Q: The target is a helix-turn-helix domain-containing protein from Streptomycetaceae, and the binder is a nanobody of 119 residues. I number each chain sequentially from its first residue.
Target sequence: MPRTQQSPAQFVASGDWPDVELAEDAPPEAVVGLAFVLRLRGELAERSWSARELGRQAGVAHTTINRLLAGEVLPDVATIVRLEVALRIDLYPAGLWAELADKGE
Starting binder sequence: QVKLEESGGGLVQAGRSLRLSCAASEHTSLINDMGWFRQAPGKERESVAVIRTFSGSTSYADSVKGRFTISRDNAKKTLYLQMNSLKPEDTAVYYCAAKFLYRSYFSSWGQGTQVTVSS

Structure prediction before any mutation:
């Protein structure tokens, strides 16, 4: 059975997560994961919210949020929805498929 | 892909200032770095200033440190280069450029804007 890549941070070529460059062979989901973390981190900083506060607002365990922010896991659809509803913003990078489809193909 | 458009170039006396602007398209969500590059006649294009879009960290060429400041307005999706104490050596075509999260090099470039510094 094929394995799903679930840790974006394992594809870092240089830098300190999430202020990084990804490896050239990073899979599309790692690019999505990094883009998601950068957006989420930016929003938390703008609001001065901790992962704990976001967890209370979104109904997501703060340990899940910490793992997402650290690039250890990818968010599932339910988590994406809960975080977006709580923050009233888009976290998933809309239109990403178009750029990724053109990347190396 | 992302569209980049520079403005603010022109002819200016040495010692004076200019501010360059670069407007970026709505497709900026995958941009990791933005920067200003320049190319004088007969010379290779060189990096002038780079900003990491998410952290705000900046870097500068030694020849412009203390005189030039790169900044970005996230709301307007606009990159700026404030160029103070201009010298004739700063005469060049200045380019705005973007590096994406999935690239290790700057891959999107504007058309350039001429800056000419007279003595």
């Amino acid at each position: 059975m094929p394995r799903t890549q679930q840790s974006p941070a394992q594809f870092v070529a240089s830098g300190d997560w999430p202020d990084v460059e990804l490896a050239e062979d990073a899979p599309p989901e790692a690019v999505v994961g990094l883009a998601f973390v950068l957006r989420l981190r930016g929003e938390l900083a703008e609001r001065s919210w901790s992962a704990r506060e976001l967890g209370r607002q979104a109904g997501v365990a703060h340990t899940t949020i910490n793992r997402l922010l650290a690039g250890e896991v990818l968010p599932d659809v339910a988590t994406i929805v809960r975080l977006e509803v709580a923050l009233r913003i888009d976290l998933y990078p809309a239109g990403l498929w178009a750029e990724l489809a053109d990347k190396g193909e | 892909q992302v569209k980049l458009e520079e403005s603010g170039g022109g002819l200016v006396q040495a010692g004076r200032s200019l501010r360059l602007s670069c407007a970026a398209s709505e497709h900026t969500s995958l941009i990791n770095d933005m920067g200003w590059f320049r190319q004088a006649p007969g010379k290779e294009r060189e990096s002038v200033a780079v900003i990491r879009t998410f952290s705000g960290s900046t870097s500068y060429a030694d020849s412009v440190k203390g005189r030039f400041t790169i900044s970005r307005d996230n709301a307007k999706k606009t990159l700026y280069l404030q160029m103070n104490s201009l010298k004739p050596e700063d005469t060049a075509v200045y380019y705005c450029a973007a590096k994406f999260l999935y690239r290790s090099y700057f891959s999107s470039w504007g058309q350039g804007t001429q800056v000419t510094v007279s003595s």
How does the starting design sit?

A: All three of its variable loops, CDR1 to CDR3, touch the target. In CDR1, Leu30 rests against the target's Leu96 and Glu99, Asn32 hydrogen-bonds to the backbone of Val20, and Asp33 lies near Glu21, a like charge. In CDR2, Arg52 forms a salt bridge with Asp19, and Phe54 covers Leu38. In CDR3, Lys99 pairs with Glu21, Leu101 meets Leu34 and Ala35 on a helix, Tyr102 touches Val31 and Lys103, and Ser104 hydrogen-bonds to Glu24. Structures and outcomes alike are computed: each effect comes from comparing how a structure prediction model scores the interfaces, not from an experiment.

Q: Do F54I in CDR2 and F100N in CDR3, made together, help the binder stick better?

A: No, predicted binding gets worse, so the starting design remains the best. Phe54 covers the target's Leu38, while Phe100 only grazes Glu99. With both changed, the model finds no reliable placement for the binder. Isoleucine is smaller than phenylalanine and probably covers Leu38 less well, but the two changes can't be separated.

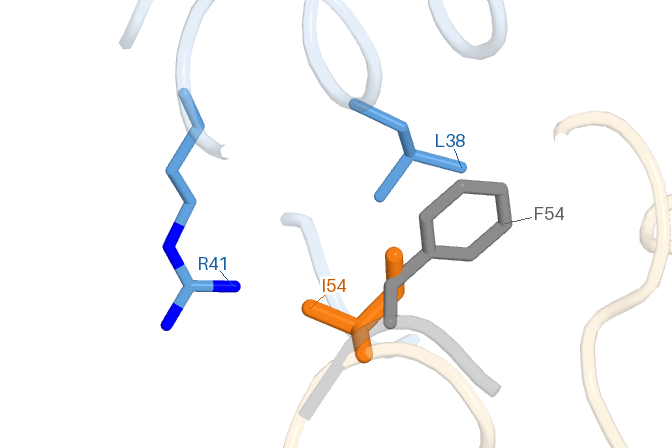
Close-up of F54I near the target's Leu38 and Arg41, with the old side chain in gray, the new one in orange and target residues in blue. Dashes in these pictures mark polar contacts in a single prediction; some don't hold up in repeat predictions, and the text doesn't count them.

Q: How does the variant with L30K in CDR1 and Y102W in CDR3 fare against the best design so far?

A: It fares worse by prediction, and the best design is unchanged. Leu30 sits on the target's Leu96 and Glu99, and Tyr102 on Val31 and Lys103; the variant has no dependable pose. Lysine could reach toward Glu99, but its charge likely suits the nonpolar Leu96 poorly. The contacts don't explain what tryptophan does at 102.

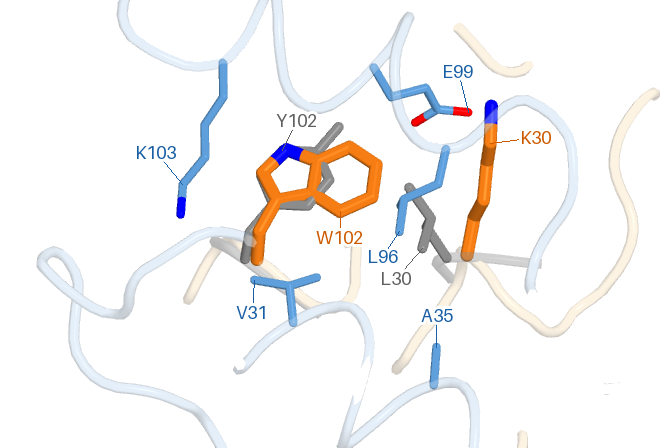
Close-up of Y102W and L30K, laid onto the earlier design's pose, near the target's Val31, Ala35, Leu96, Glu99 and Lys103.

Q: What's the verdict on N32R in CDR1 with R52K in CDR2?

A: Favorable: stronger predicted binding, and both changes are carried forward. Arg32 keeps the hydrogen bond to the backbone of the target's Val20 and adds a salt bridge with Asp19. Lys52 keeps its own salt bridge with Asp19 but loses the packing that arginine had there. Asp33 no longer sits close to Glu21, Leu30 now reaches Pro93, and Tyr102 reaches Leu100. The likely gain is a second positive charge beside an acidic stretch of the target.

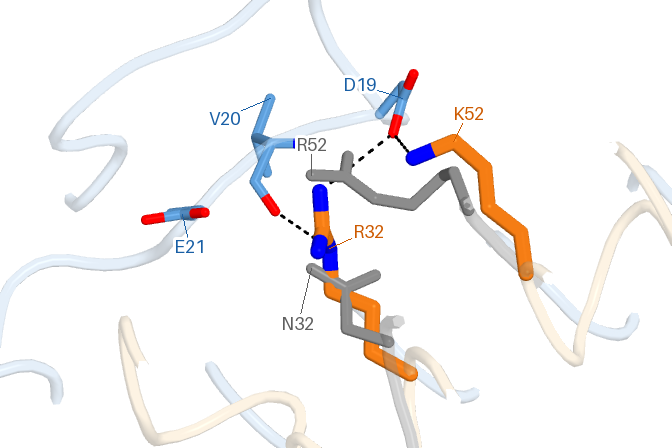
Close-up of N32R and R52K near the target's Asp19, Val20 and Glu21.

Q: Take Y102K, R103W and S104V, three neighbors in CDR3. Does that variant retain, exceed or fall short of the best design's binding?

A: It falls far short in the predictions, so the best design stays. Tyr102 had been packing against the target's Val31, Leu100 and Lys103; Arg103 was only near Lys103, and Ser104 near Glu21 and Glu24. No trustworthy pose remains. Lysine at 102 would bring a positive charge toward Lys103, a plausible problem, though any of the three could be responsible.

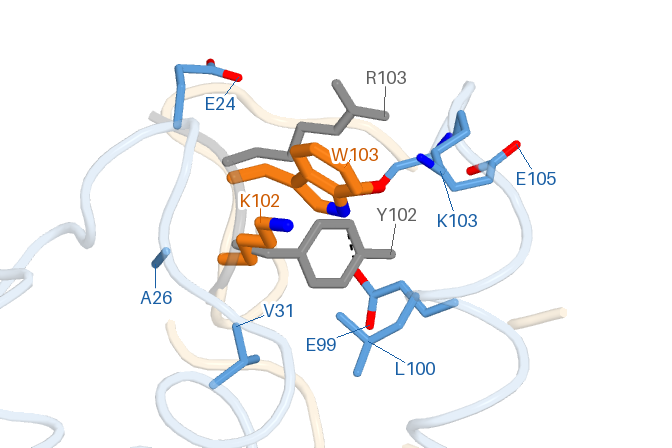
Close-up of Y102K and R103W near the target's Glu24, Ala26, Val31, Glu99, Leu100, Lys103 and Glu105.

Q: Which way does affinity move with L30W in CDR1, K52R in CDR2 and L101F in CDR3?

A: Upward, by prediction, and all three changes are carried forward. Trp30 packs on the target's Ala35, Leu38, Arg39, Pro93 and Leu96, and hydrogen-bonds to the backbone of Ala35. Arg52 keeps the salt bridge with Asp19 and regains packing on it. Phe101 extends from Leu34 and Ala35 to Val31 and Leu38. The binder also shifts, giving up the Lys99 salt bridge with Glu21. Larger aromatic side chains probably cover more of this nonpolar surface, but the shares of the three changes are unknown.

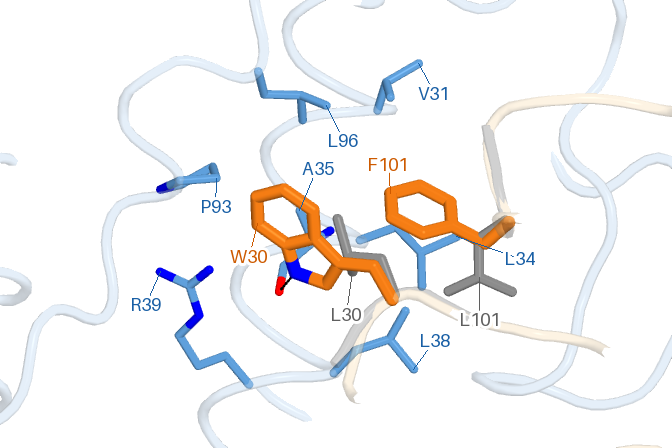
Close-up of L30W and L101F, with the old binder laid onto the new pose, near the target's Val31, Leu34, Ala35, Leu38, Arg39, Pro93 and Leu96.

Q: Would W30L in CDR1 and Y102Q in CDR3 make it stick better?

A: No, predicted binding becomes far worse, and the best design keeps Trp30 and Tyr102. Trp30 has the broad contacts just described, while Tyr102 packs on the target's Leu96 and Glu99. The model can't place the variant with confidence. Both changes remove aromatic surface, which may be the trouble, but neither is tested alone.

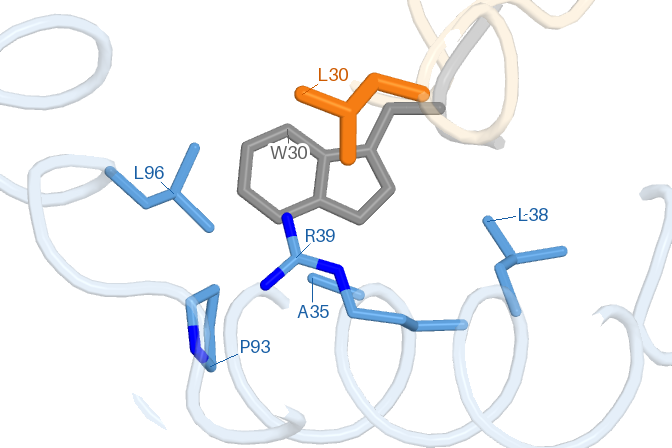
Close-up of W30L, laid onto the earlier design's pose, near the target's Ala35, Leu38, Arg39, Pro93 and Leu96.

Q: And Y102R with Y105G, both in CDR3: how does that variant fare?

A: Worse than the best design so far, again by prediction, so nothing is carried forward. This time there is a pose to read. Arg102 hydrogen-bonds to the backbone of the target's Ala26 and packs on Leu100, but the tyrosine's packing on Leu96 and Glu99 is gone. Residue 105 makes only marginal contact either way. The binder shifts: Lys99 regains its salt bridge with Glu21, while Trp30 loses Ala35 and Arg32 loses its hydrogen bond to Asp19's backbone. The new polar contacts apparently don't repay those losses.

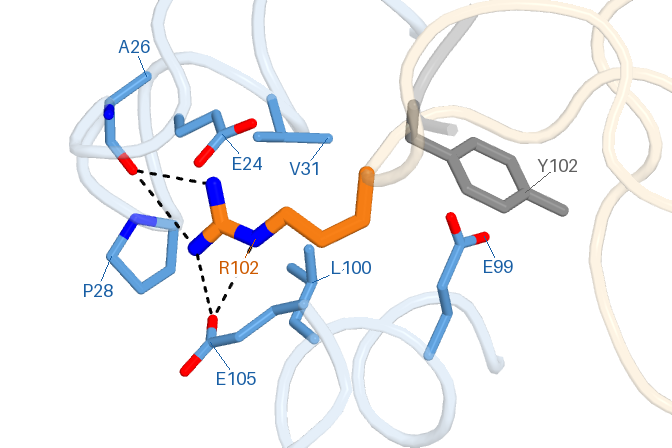
Close-up of Y102R near the target's Glu24, Ala26, Pro28, Val31, Glu99, Leu100 and Glu105.

Q: What's the verdict on S29T in CDR1 with F101K and Y105G in CDR3?

A: Unfavorable: much weaker predicted binding, and the best design stands. Phe101 is surrounded by the target's Val31, Leu34, Ala35 and Leu38, whereas Ser29 and Tyr105 touch little. The variant yields no convincing pose. A charged lysine among those nonpolar residues is the likeliest culprit, though it isn't isolated.

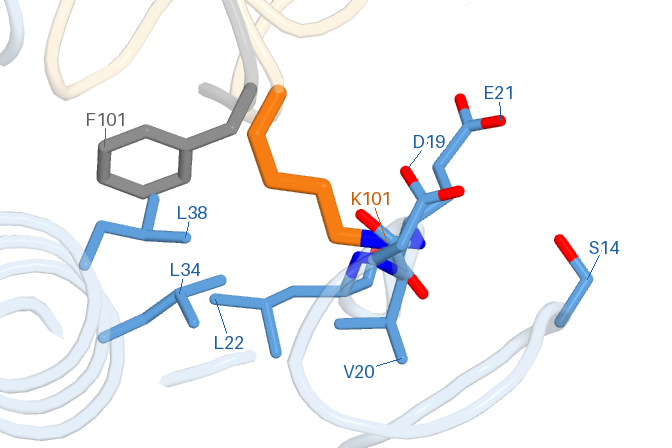
Close-up of F101K, laid onto the earlier design's pose, near the target's Ser14, Asp19, Val20, Glu21, Leu22, Leu34 and Leu38.

Q: Does the variant with S29G and R32Y in CDR1 and S104G in CDR3 retain, exceed or fall short of the best binding?

A: It falls far short, as modelled, and is not kept. Arg32 forms salt bridges with the target's Asp19 and Glu21 and hydrogen-bonds to the backbones of Asp19 and Val20. Ser29 and Ser104 make only slight contact. The predicted pose is no longer credible. Tyrosine has no positive charge to offer the two acids, which probably matters most, but the glycines may contribute.

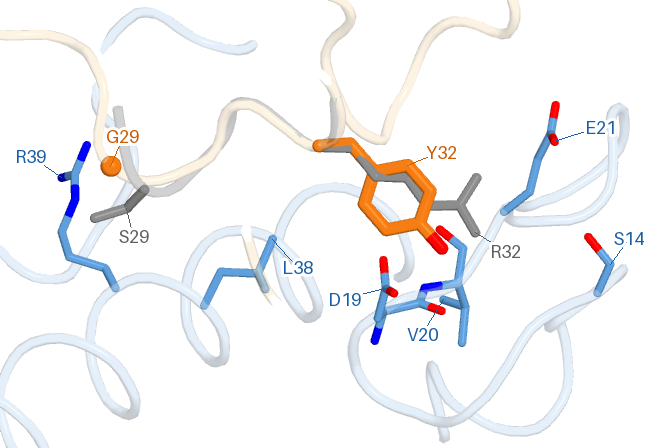
Close-up of R32Y and S29G, laid onto the earlier design's pose, near the target's Ser14, Asp19, Val20, Glu21, Leu38 and Arg39.

Q: Which direction does affinity move with F54E in CDR2 and R103Y in CDR3?

A: Downward, and steeply, in the predictions; the best design is unchanged. Phe54 now packs on the target's Pro18, Asp19 and Arg41, and Arg103 forms a salt bridge with Glu99 and a hydrogen bond to its backbone. The variant has no firm pose. Glutamate would put a negative charge near Asp19, and tyrosine can't replace the salt bridge, so either change could do harm.

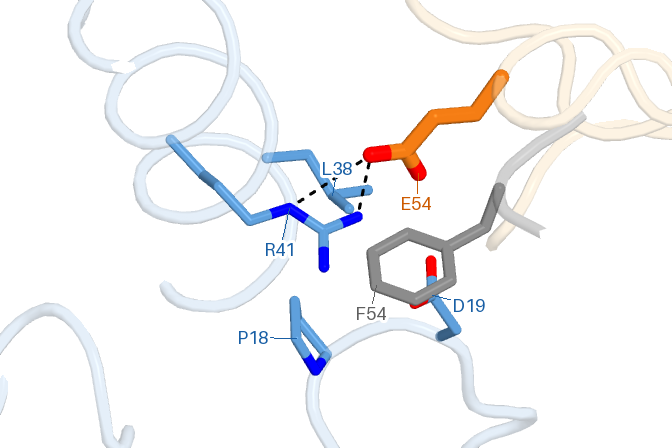
Close-up of F54E near the target's Pro18, Asp19, Leu38 and Arg41.

Q: Do R103Y and S104H, side by side in CDR3, improve sticking?

A: No, predicted binding is far worse, and the best design keeps Arg103 and Ser104. The arginine's salt bridge with the target's Glu99 is again at stake, while Ser104 only brushes Glu21. The model gives no placement worth trusting. Losing the positive charge opposite Glu99 is a reasonable explanation, with histidine's part unresolved.

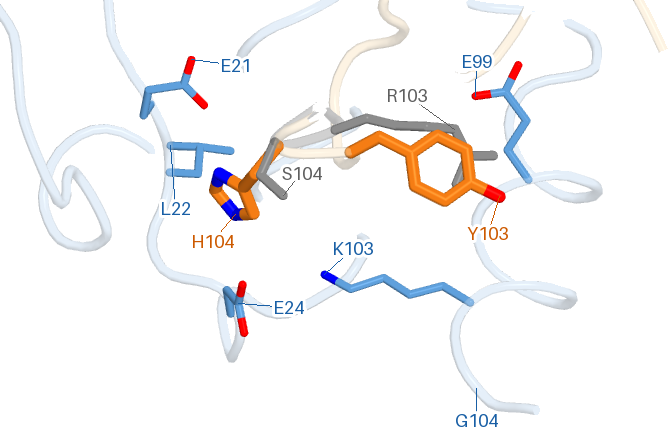
Close-up of R103Y and S104H near the target's Glu21, Leu22, Glu24, Glu99, Lys103 and Gly104.

Q: How does the variant with H27Y and W30M, both in CDR1, compare?

A: It fares about equally by prediction, so the best design stays as it was. Tyr27 gains a hydrogen bond to the backbone of the target's Ala94, where His27 was merely near Arg39. Met30 keeps Ala35 and Leu96 but loses Leu38, Arg39, Pro93 and the hydrogen bond to Ala35's backbone. Elsewhere, Phe101 gains contacts with Leu22, while Arg52 stops packing on Asp19. Gains and losses seem to offset each other.

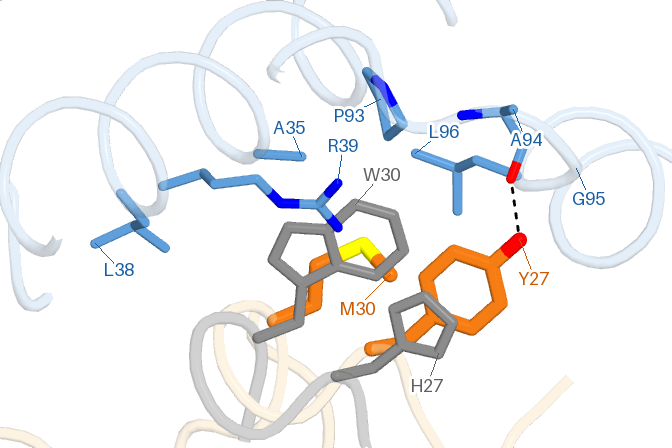
Close-up of W30M and H27Y near the target's Ala35, Leu38, Arg39, Pro93, Ala94, Gly95 and Leu96.

Q: What's the verdict on S29G in CDR1, F54Y in CDR2 and F101R in CDR3?

A: Unfavorable: far weaker predicted binding, with no change to the best design. Phe101 lies against the target's Val31, Leu34, Ala35 and Leu38, and Phe54 against Pro18, Asp19 and Arg41. The pose can't be relied on. Arginine, like lysine before it, would bring charge to the nonpolar surface under residue 101, the likeliest fault. F54Y is a milder change whose effect can't be read here.

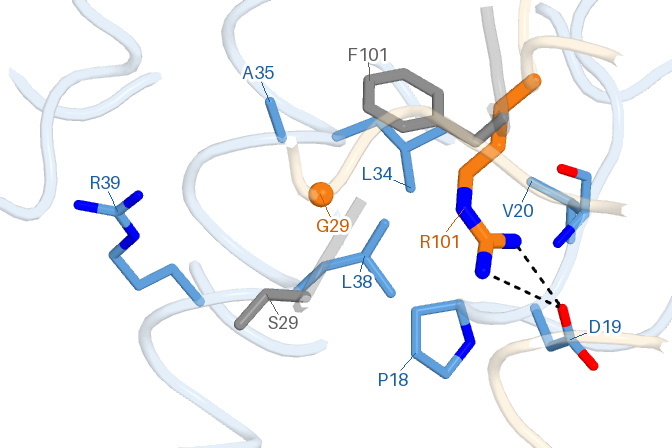
Close-up of F101R and S29G near the target's Pro18, Asp19, Val20, Leu34, Ala35, Leu38 and Arg39.

Q: Does Y102Q with R103Y, both in CDR3, retain, exceed or fall short of the best binding?

A: It falls far short by prediction, and neither change is kept. Tyr102 packs on the target's Leu96 and Glu99, and Arg103 forms the salt bridge with Glu99. The model offers no secure pose for the variant. It loses an aromatic ring at 102 and a positive charge at 103; both losses plausibly hurt, in unknown proportion.

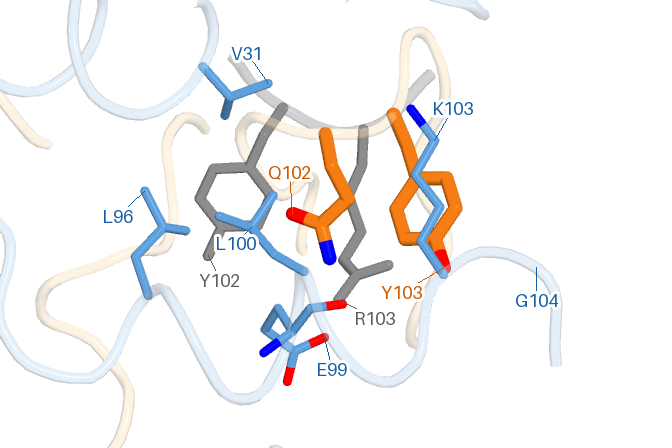
Close-up of Y102Q and R103Y near the target's Val31, Leu96, Glu99, Leu100, Lys103 and Gly104.

Q: Which way does affinity go with H27E in CDR1 and Y102F in CDR3?

A: Upward, by a large predicted margin, and both changes are carried forward. Phe102 keeps the target's Leu96 and Glu99 and adds Val31 and Leu100. Glu27 makes no lasting contact. The binder's first residue, Gln1, now packs on Ala98 and Glu99 and hydrogen-bonds to Asp102, while Trp30 lets go of Ala35 and Arg39. Phenylalanine lacks tyrosine's polar hydroxyl, which probably suits this mostly nonpolar spot, though H27E isn't ruled out as a contributor.

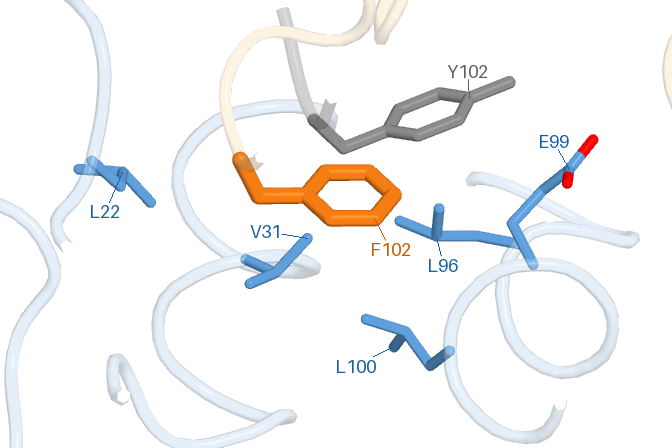
Close-up of Y102F near the target's Leu22, Val31, Leu96, Glu99 and Leu100.

Q: Do W30F in CDR1 with F101M and S104H in CDR3 make it stick better?

A: No, predicted binding is far worse, and the best design is unchanged. Phe30 keeps the target's Leu96 and Glu99 but loses Pro93 and Gly95. Met101 keeps a backbone hydrogen bond with Leu22 but, of its side-chain packing, only Leu34. His104 hydrogen-bonds to Glu21 in place of serine's bonds to Glu24. Glu27 gains a salt bridge with Arg39, evidently not enough to compensate. Reduced nonpolar coverage is the likely cause, shared in unknown measure.

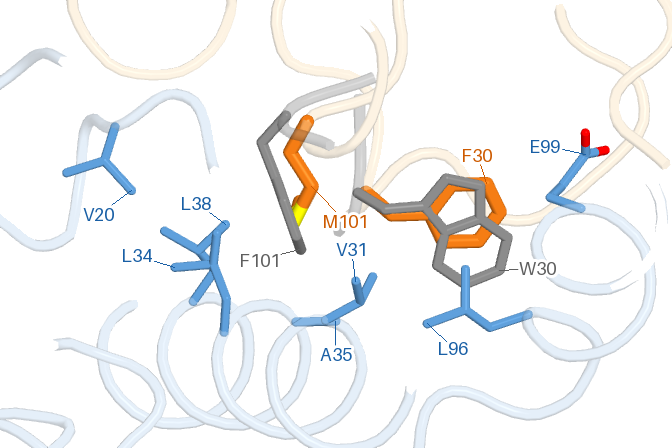
Close-up of F101M and W30F near the target's Val20, Val31, Leu34, Ala35, Leu38, Leu96 and Glu99.

Q: That is the last variant. Which design is best overall?

A: The one carrying H27E and Y102F on top of the earlier gains. It is predicted to be far better than the starting design, and its modelled interface is confident. Relative to the start it has H27E, L30W, N32R, L101F and Y102F; residue 52 is arginine again.
Final binder sequence: QVKLEESGGGLVQAGRSLRLSCAASEETSWIRDMGWFRQAPGKERESVAVIRTFSGSTSYADSVKGRFTISRDNAKKTLYLQMNSLKPEDTAVYYCAAKFFFRSYFSSWGQGTQVTVSS

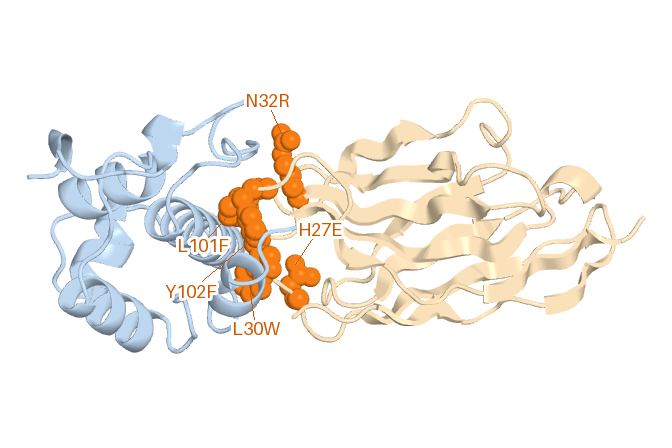
The whole final complex, with the target in pale blue, the binder in pale orange and the side chains that differ from the start as orange spheres.

Q: So what does this target want from a binder?

A: The predictions favor matching two kinds of surface. The nonpolar one includes the target's Val31, Leu34, Ala35, Leu38, Leu96 and Leu100. Phenylalanine at 101 and 102 suits it; variants with lysine or arginine at either position do poorly, as do those with glutamine at 102 or methionine at 101. Tryptophan at 30 also serves well, though methionine roughly holds level alongside H27Y, so that position has some give. At 54, keep phenylalanine: variants with isoleucine, glutamate or tyrosine all lose, always in company with other changes.

The other surface is acidic. Arginine at 32 and a positive residue at 52 answer Asp19, with Glu21 close by. Arginine at 103 is worth keeping near Glu99, since every variant replacing it falls far short, and serine at 104 can hydrogen-bond to Glu24. Avoid charge against the nonpolar helix surface, and avoid giving up positive charge beside the acids. Because every variant combines changes, these are leanings for each position, not isolated effects.